The target is a DUF4440 domain-containing protein from Nostoc.

Target sequence: MEITLIEQLEERLRQAMLKNDVSTLEELIANDLVFTTHTGELIDKQTDLEAHRSPIQKLVLLQAQQQRVQLYGNTAVVTVKMEVAGTLEGKAFAGIYRYTRVWASQPQENWQVVAGHVSEVL

Starting nanobody: QVQLVESGGGLVQAGGSLRLSCAASGFTGIILSTHWYRQAPGKEREWVAAIYTGGGSTHYADSVKGRFTISRDNAKNTVYLQMNSLKPEDTAVYYCNVRVLLGTQPSAGYWGQGTQVTVSA

Backbone model:
Amino acid sequence: MEITLIEQLEERLRQAMLKNDVSTLEELIANDLVFTTHTGELIDKQTDLEAHRSPIQKLVLLQAQQQRVQLYGNTAVVTVKMEVAGTLEGKAFAGIYRYTRVWASQPQENWQVVAGHVSEVL
Amino acid sequence: QVQLVESGGGLVQAGGSLRLSCAASGFTGIILSTHWYRQAPGKEREWVAAIYTGGGSTHYADSVKGRFTISRDNAKNTVYLQMNSLKPEDTAVYYCNVRVLLGTQPSAGYWGQGTQVTVSA
């Protein structure tokens, strides 16, 4: 049951990212989010939301592969490989990335992403 | 449209100072970090300094620590490299590199065209 819930939340997150659905992202992402990148950046919730509001970039592909969910009480650790493509000012970009996300159960059984990391694959 | 323009290079005597600028336009809201690199003739490009948007932290190569200061003016979307106590070994083309958030991942980075710094003995 809880693994299926996390898989559904991951799908909601993926669709929200693909469609730049900032309202859904605000719901799914914790206010104290800590997200890191393979190049050493720290990304907080506001930075992530602002990128999805940007008028100059758009995702056209965000496809999940090899998703795994592990439950640890009130937390879940998800790893997933993502094929990503989009445009920045009309110029194409594409790549393959591996994400680790930590979901935590908040008050009222509301699960949110509290931490994560992304690295480029290849 | 996005654009990176470095400026502020030039010829200076050893012990002197220069301030480089990296002006980023069109990147509002997606910049994760800004880096300065340099490349001397016949050498590989070398990392010099970085400033991160999240947390605002700054980092320096050992060779420039204490002499160079990186800073950001958010109103102008411009990153500066203040270079003091310059040495002939600092002679290089200095490049700005901006890493951006593309969806949910960082880019490999965008490069400026570079600005020449020449430090005479």

All structures and binding outcomes here are computed predictions, and none has been tested experimentally.

## Variant 1: G29K, L32H, T104I

In the binder's CDR1 loop, G29 has no steady contact and L32 rests on target E41 and I43. In CDR3, T104 touches target M17 and makes a backbone hydrogen bond to target Y99. Together, G29K, L32H and T104I are predicted to be unfavorable for binding. The variant cannot be placed reliably on the target, and no single swap can be blamed.

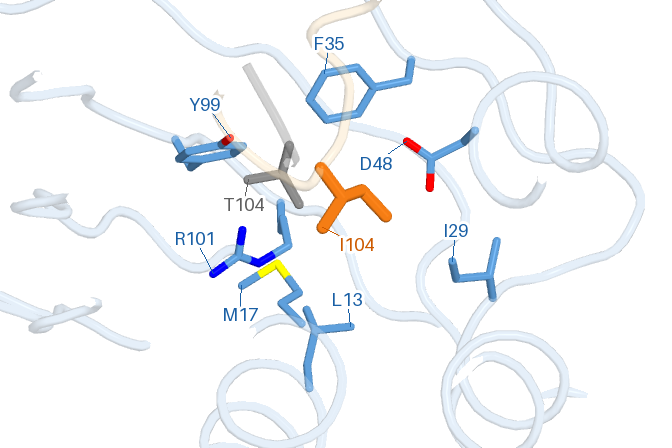
T104I is shown with the old side chain in gray, the new one in orange and target residues, including M17, F35 and Y99, in blue. Here and below, any dashes link polar atoms that lie close in one sampled model; a bond that most other predictions lack is treated as absent in the text.

## Variant 2: L32Y

L32Y alone replaces the CDR1 leucine lying against target E41 and I43. Versus the running best, still the starting design, it is predicted to bind worse. Its binding geometry is uncertain, but an aromatic ring may fit this spot less well than leucine.

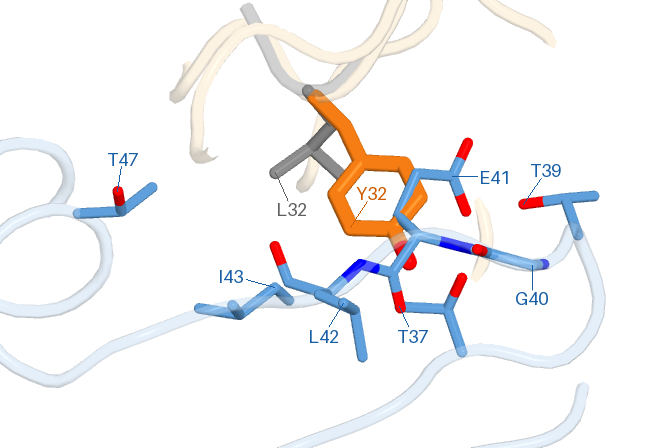
L32Y is overlaid on the earlier design's pose, near target T37, E41 and I43.

## Variant 3: G103D

G103D adds an acidic side chain to a CDR3 glycine whose backbone hydrogen-bonds to target Q57. Predicted target binding is diminished. No dependable pose emerges; the loop may need glycine's small size or backbone freedom here.

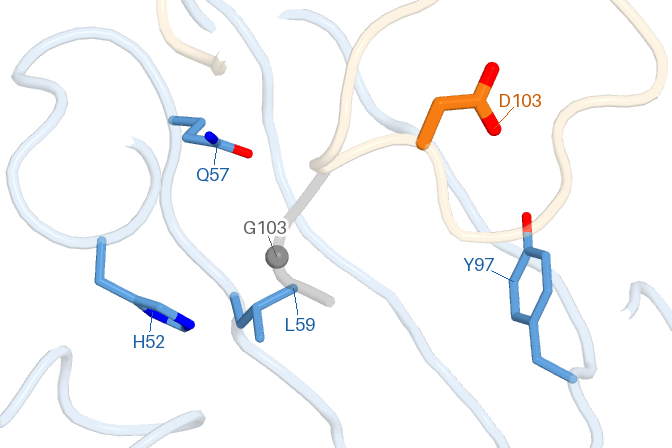
G103D is overlaid on the earlier design's pose, near target H52, Q57 and L59.

## Variant 4: P106I

P106I replaces a CDR3 proline that only grazes target T37, H38, Y97 and V118. According to the prediction, this variant binds better than the running best, and the swap is carried forward. Isoleucine packs against target H38, V84 and Y97, probably filling a largely hydrophobic patch that proline covers poorly.

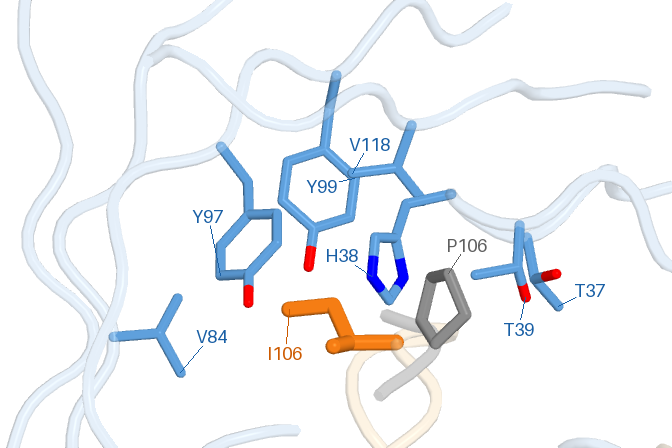
P106I is shown with target H38, V84, Y97 and V118.

## Variant 5: I30L, G103A, I106V, S107Y

Binder I30, in CDR1, touches target T47 and E50. In CDR3, the G103 backbone bonds to target H52 and Q57, I106 sits on target H38, V84 and Y97, and S107 hydrogen-bonds to target H38 and T39. The combination of I30L, G103A, I106V and S107Y is predicted to be strongly unfavorable. Its contacts cannot be read with confidence. Crowding at 103 or 107, where the backbone approaches the target closely, is plausible, but no swap is isolated.

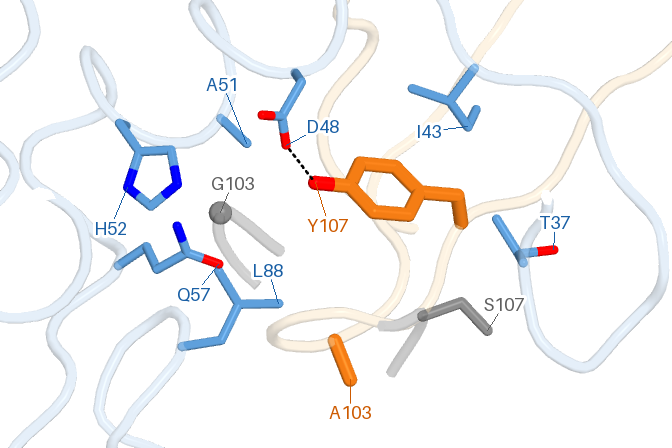
S107Y and G103A are shown with target residues including T37, H52 and Q57.

## Variant 6: G29L, I106L, S107A

Binder G29 skims target S54 and I56, I106 contacts target H38, V84 and Y97, and S107 bonds to target H38 and T39. Versus the running best, the G29L, I106L and S107A variant is predicted to bind better, and all three swaps are kept.

L29 now lies on target I56, and L106 on target H38, Y97 and V118. A107 retains the backbone bond to target H38 and rests against T39, while binder Y110 gains a hydrogen bond to target E89. Added nonpolar contact may explain the gain, though the credit cannot be divided.

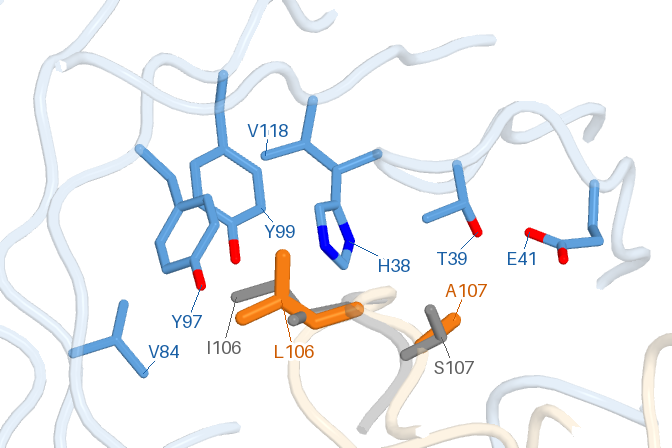
I106L and S107A are shown with target H38, T39, Y97 and V118.

## Variant 7: S33N, L101V, T104I

Binder S33, in CDR1, hydrogen-bonds to target E41. In CDR3, L101 covers target I43, T47 and A51 and bonds to Q57, while T104 meets target M17, L59, V84 and Y99. With S33N, L101V and T104I, predicted binding is roughly preserved, and variant 6 remains the running best.

I104 additionally reaches target L62 and H52. V101 keeps the packing without the Q57 bond, and N33 hardly reaches E41. These and other shifts may offset one another.

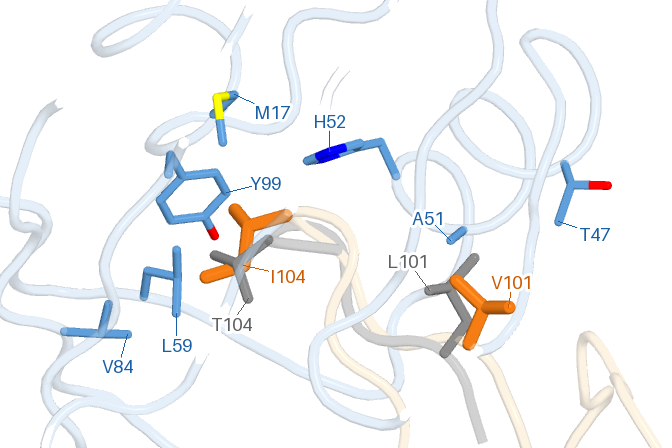
T104I and L101V are shown with target M17, T47, A51 and L59.

## Variant 8: I30V

I30V shortens a CDR1 side chain lying on target helix residues T47, E50 and A51. According to the prediction, it binds much like the running best, so it is not adopted. Valine keeps only the E50 contact, and binder S33 and Y110 lose their hydrogen bonds to the target. The lost interactions appear to contribute little.

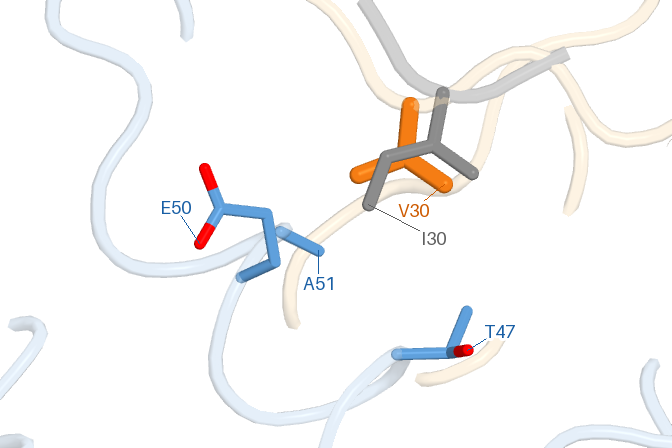
I30V is shown with target T47, E50 and A51.

## Variant 9: T28A

T28A trims a CDR1 threonine in faint contact with target S54 and I56. The swap is predicted to be about neutral and is not kept. Alanine still brushes I56, and binder Y110 loses its bond to target E89. Such a peripheral side chain probably has little to lose.

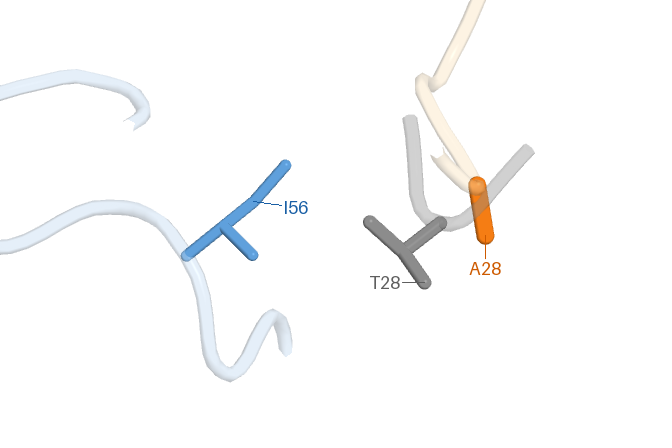
T28A is shown with target I56.

## Variant 10: R99G

R99G removes a CDR3 arginine that only lightly touches target T39 and E41. Versus the running best, it is expected to bind about equally well and is left out. Glycine makes no steady contact, and the binder's S33 and Y110 hydrogen bonds disappear. New packing of binder V100 on target L88 and binder L106 on target V84 may compensate.

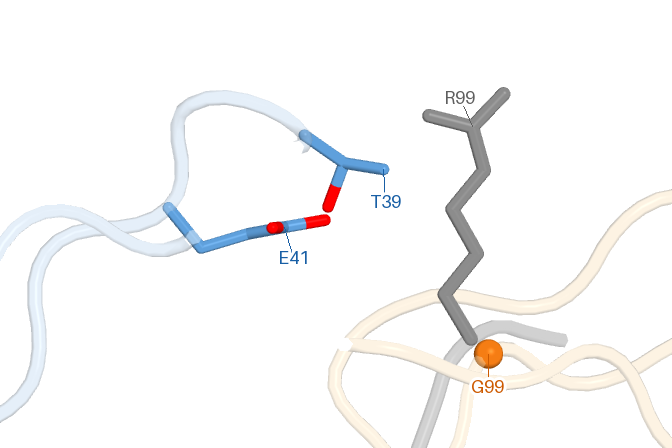
R99G is shown with target T39 and E41.

## Variant 11: I30V, G54S, A108L

Binder I30 touches target T47, E50 and A51, G54 in CDR2 has no stable contact, and A108 in CDR3 grazes target L88. With I30V, G54S and A108L, modeled binding is essentially preserved, and the running best stays.

V30 retains target E50 and A51, S54 brushes target L42, and L108 spreads over target L88, K91 and F93. Binder G109 gains a backbone bond to target K91, but binder S33, L101 and Y110 lose hydrogen bonds, possibly canceling the gains.

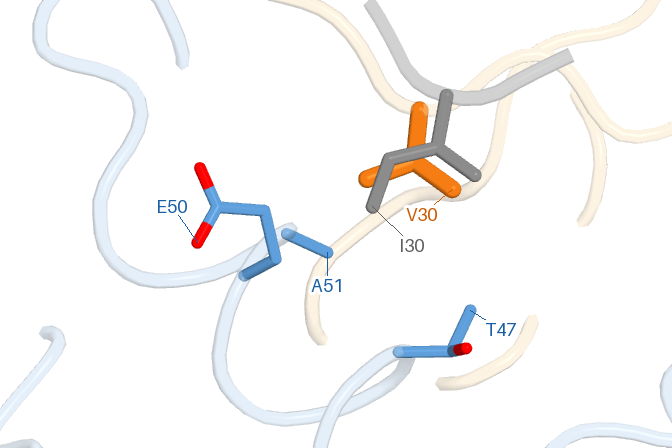
I30V is shown with target T47, E50 and A51.

## Variant 12: A107S

A107S restores serine where the binder's alanine rests on target T39 and bonds through its backbone to H38. According to the prediction, it binds about as well as the running best, so alanine stays. Serine regains the T39 hydrogen bond and keeps the H38 bond, while binder Y110 loses its bond to target E89. Either small side chain seems to suit this target loop.

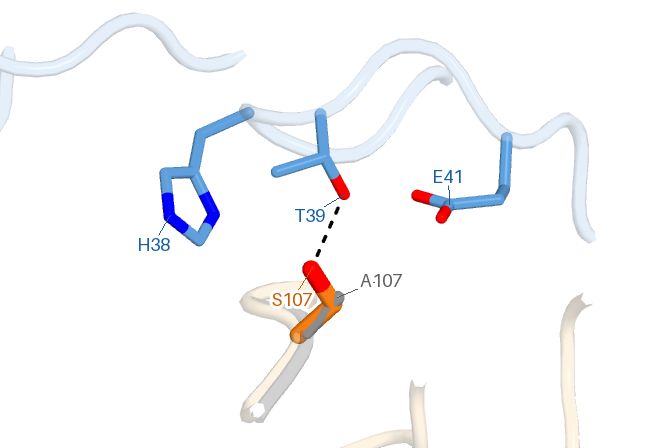
A107S is shown with target H38, T39 and E41.

## Variant 13: Q105P

Q105P replaces a CDR3 glutamine that sits against target F35, I43 and D48 and hydrogen-bonds to D48. The swap is predicted to be unfavorable for binding. Proline still touches F35 and D48 but loses the hydrogen bond and the I43 contact, and binder L101 loses its backbone bond to target Q57. The likely costs are the missing amide donor and a more constrained loop.

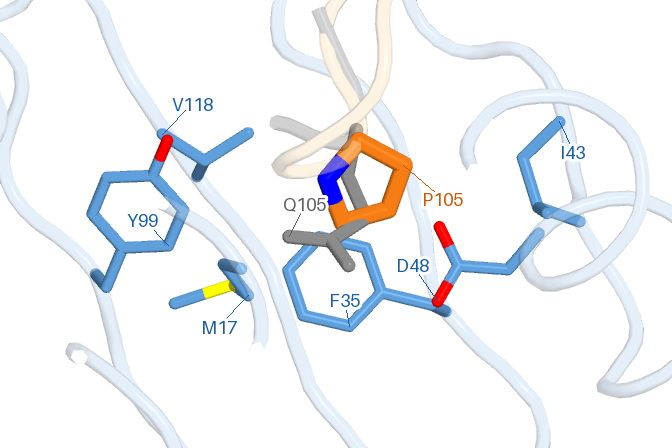
Q105P is shown with target F35, I43 and D48.

## Variant 14: I30K, S33K, L106Q

Binder I30 lies on target T47, E50 and A51, S33 bonds to target E41, and L106 contacts target H38, Y97 and V118. Versus the running best, the I30K, S33K and L106Q variant is predicted to bind worse.

K33 forms a salt bridge with target E41 and Q106 a hydrogen bond with target Y97, but Q106 loses target V118 and K30 touches only target T47. The polar bonds may not repay the lost packing and the cost of shedding water, although no swap is tested alone.

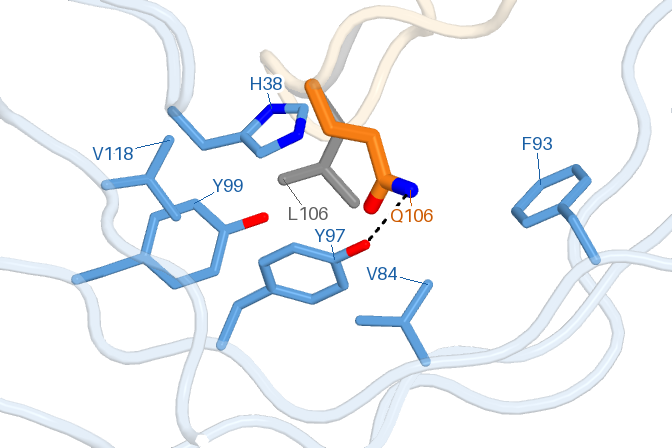
L106Q is shown with target H38, V84, Y97 and V118.

## Variant 15: I30V, T53S, A108Y, G109D

Binder I30 contacts target T47, E50 and A51, and A108 just reaches target L88. Neither T53 in CDR2 nor G109 in CDR3 has a steady contact. With I30V, T53S, A108Y and G109D, predicted binding is enhanced, and all four swaps are carried forward.

Y108 packs against target L88 and F93, V30 keeps target E50, and S53 and D109 make no lasting contact. Binder R99 settles on target T39, while binder S33, L101 and Y110 lose hydrogen bonds. An aromatic ring on a hydrophobic patch is a plausible source of the gain. However, leucine reaches that patch in variant 11 without net benefit, so contacts alone do not settle the cause.

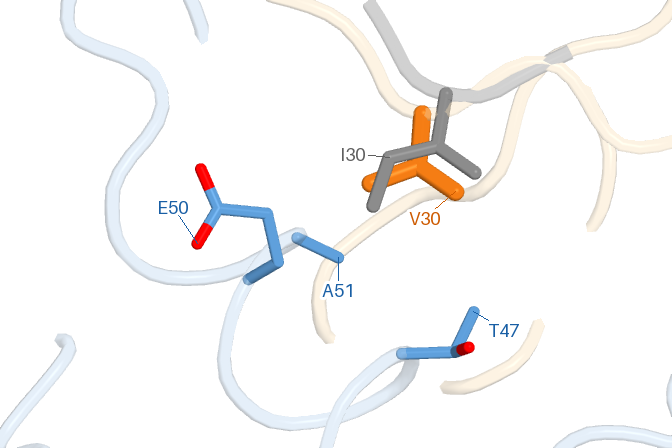
I30V is shown with target T47, E50 and A51.

## Variant 16: L32F

L32F enlarges the CDR1 leucine resting on target E41. According to the prediction, this variant binds far worse than the running best. Phenylalanine touches target T37 and E41, and binder L29 loses contact with target L88. The ring may displace CDR1, but these small changes do not explain so large a drop.

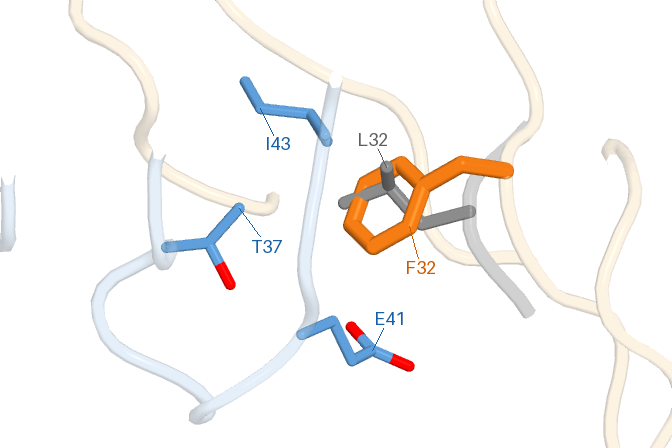
L32F is shown with target T37, E41 and I43.

## The resulting design

The overall best is variant 15, which differs from the start by G29L, I30V, T53S, P106L, S107A, A108Y and G109D. It is predicted to bind far better than the starting nanobody, with moderate confidence in the modeled interface.

Final sequence: QVQLVESGGGLVQAGGSLRLSCAASGFTLVILSTHWYRQAPGKEREWVAAIYSGGGSTHYADSVKGRFTISRDNAKNTVYLQMNSLKPEDTAVYYCNVRVLLGTQLAYDYWGQGTQVTVSA

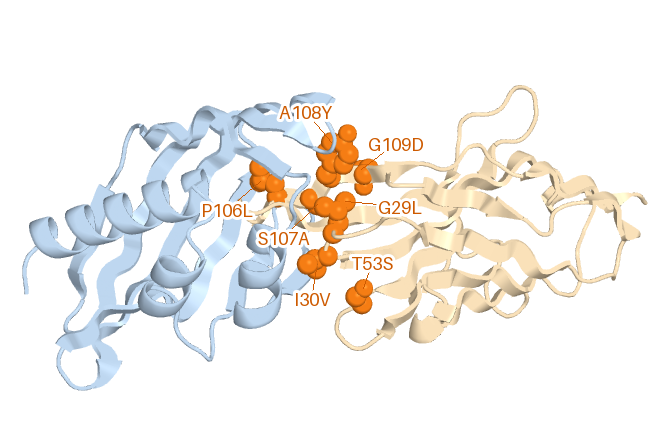
The final complex is shown with the target in pale blue, the binder in pale orange and side chains that differ from the start as orange spheres.

## What the target wants from a binder

The predictions favor an interface carried by CDR3. The clearest preference is a large aliphatic residue, isoleucine or leucine, at binder position 106, facing target H38, V84, Y97 and V118. Binder L101 covers target I43, T47 and A51, while binder L102 and Y108 share target L88 and F93. In CDR1, L29 adds nonpolar contact with target I56. Support for L29 and Y108 comes only from combined swaps.

Backbone hydrogen bonds from binder positions 103, 104 and 107 appear to anchor CDR3. The models favor keeping glycine at 103 and glutamine at 105, opposite target D48, and accept alanine or serine at 107. Smaller side chains are tolerated at binder positions 28, 30 and 99.

The predictions argue against rings in place of binder L32, aspartate at 103 and proline at 105. Less certainly, they also disfavor bulk at 107 and polar replacements for the hydrophobic residues at 30 and 106.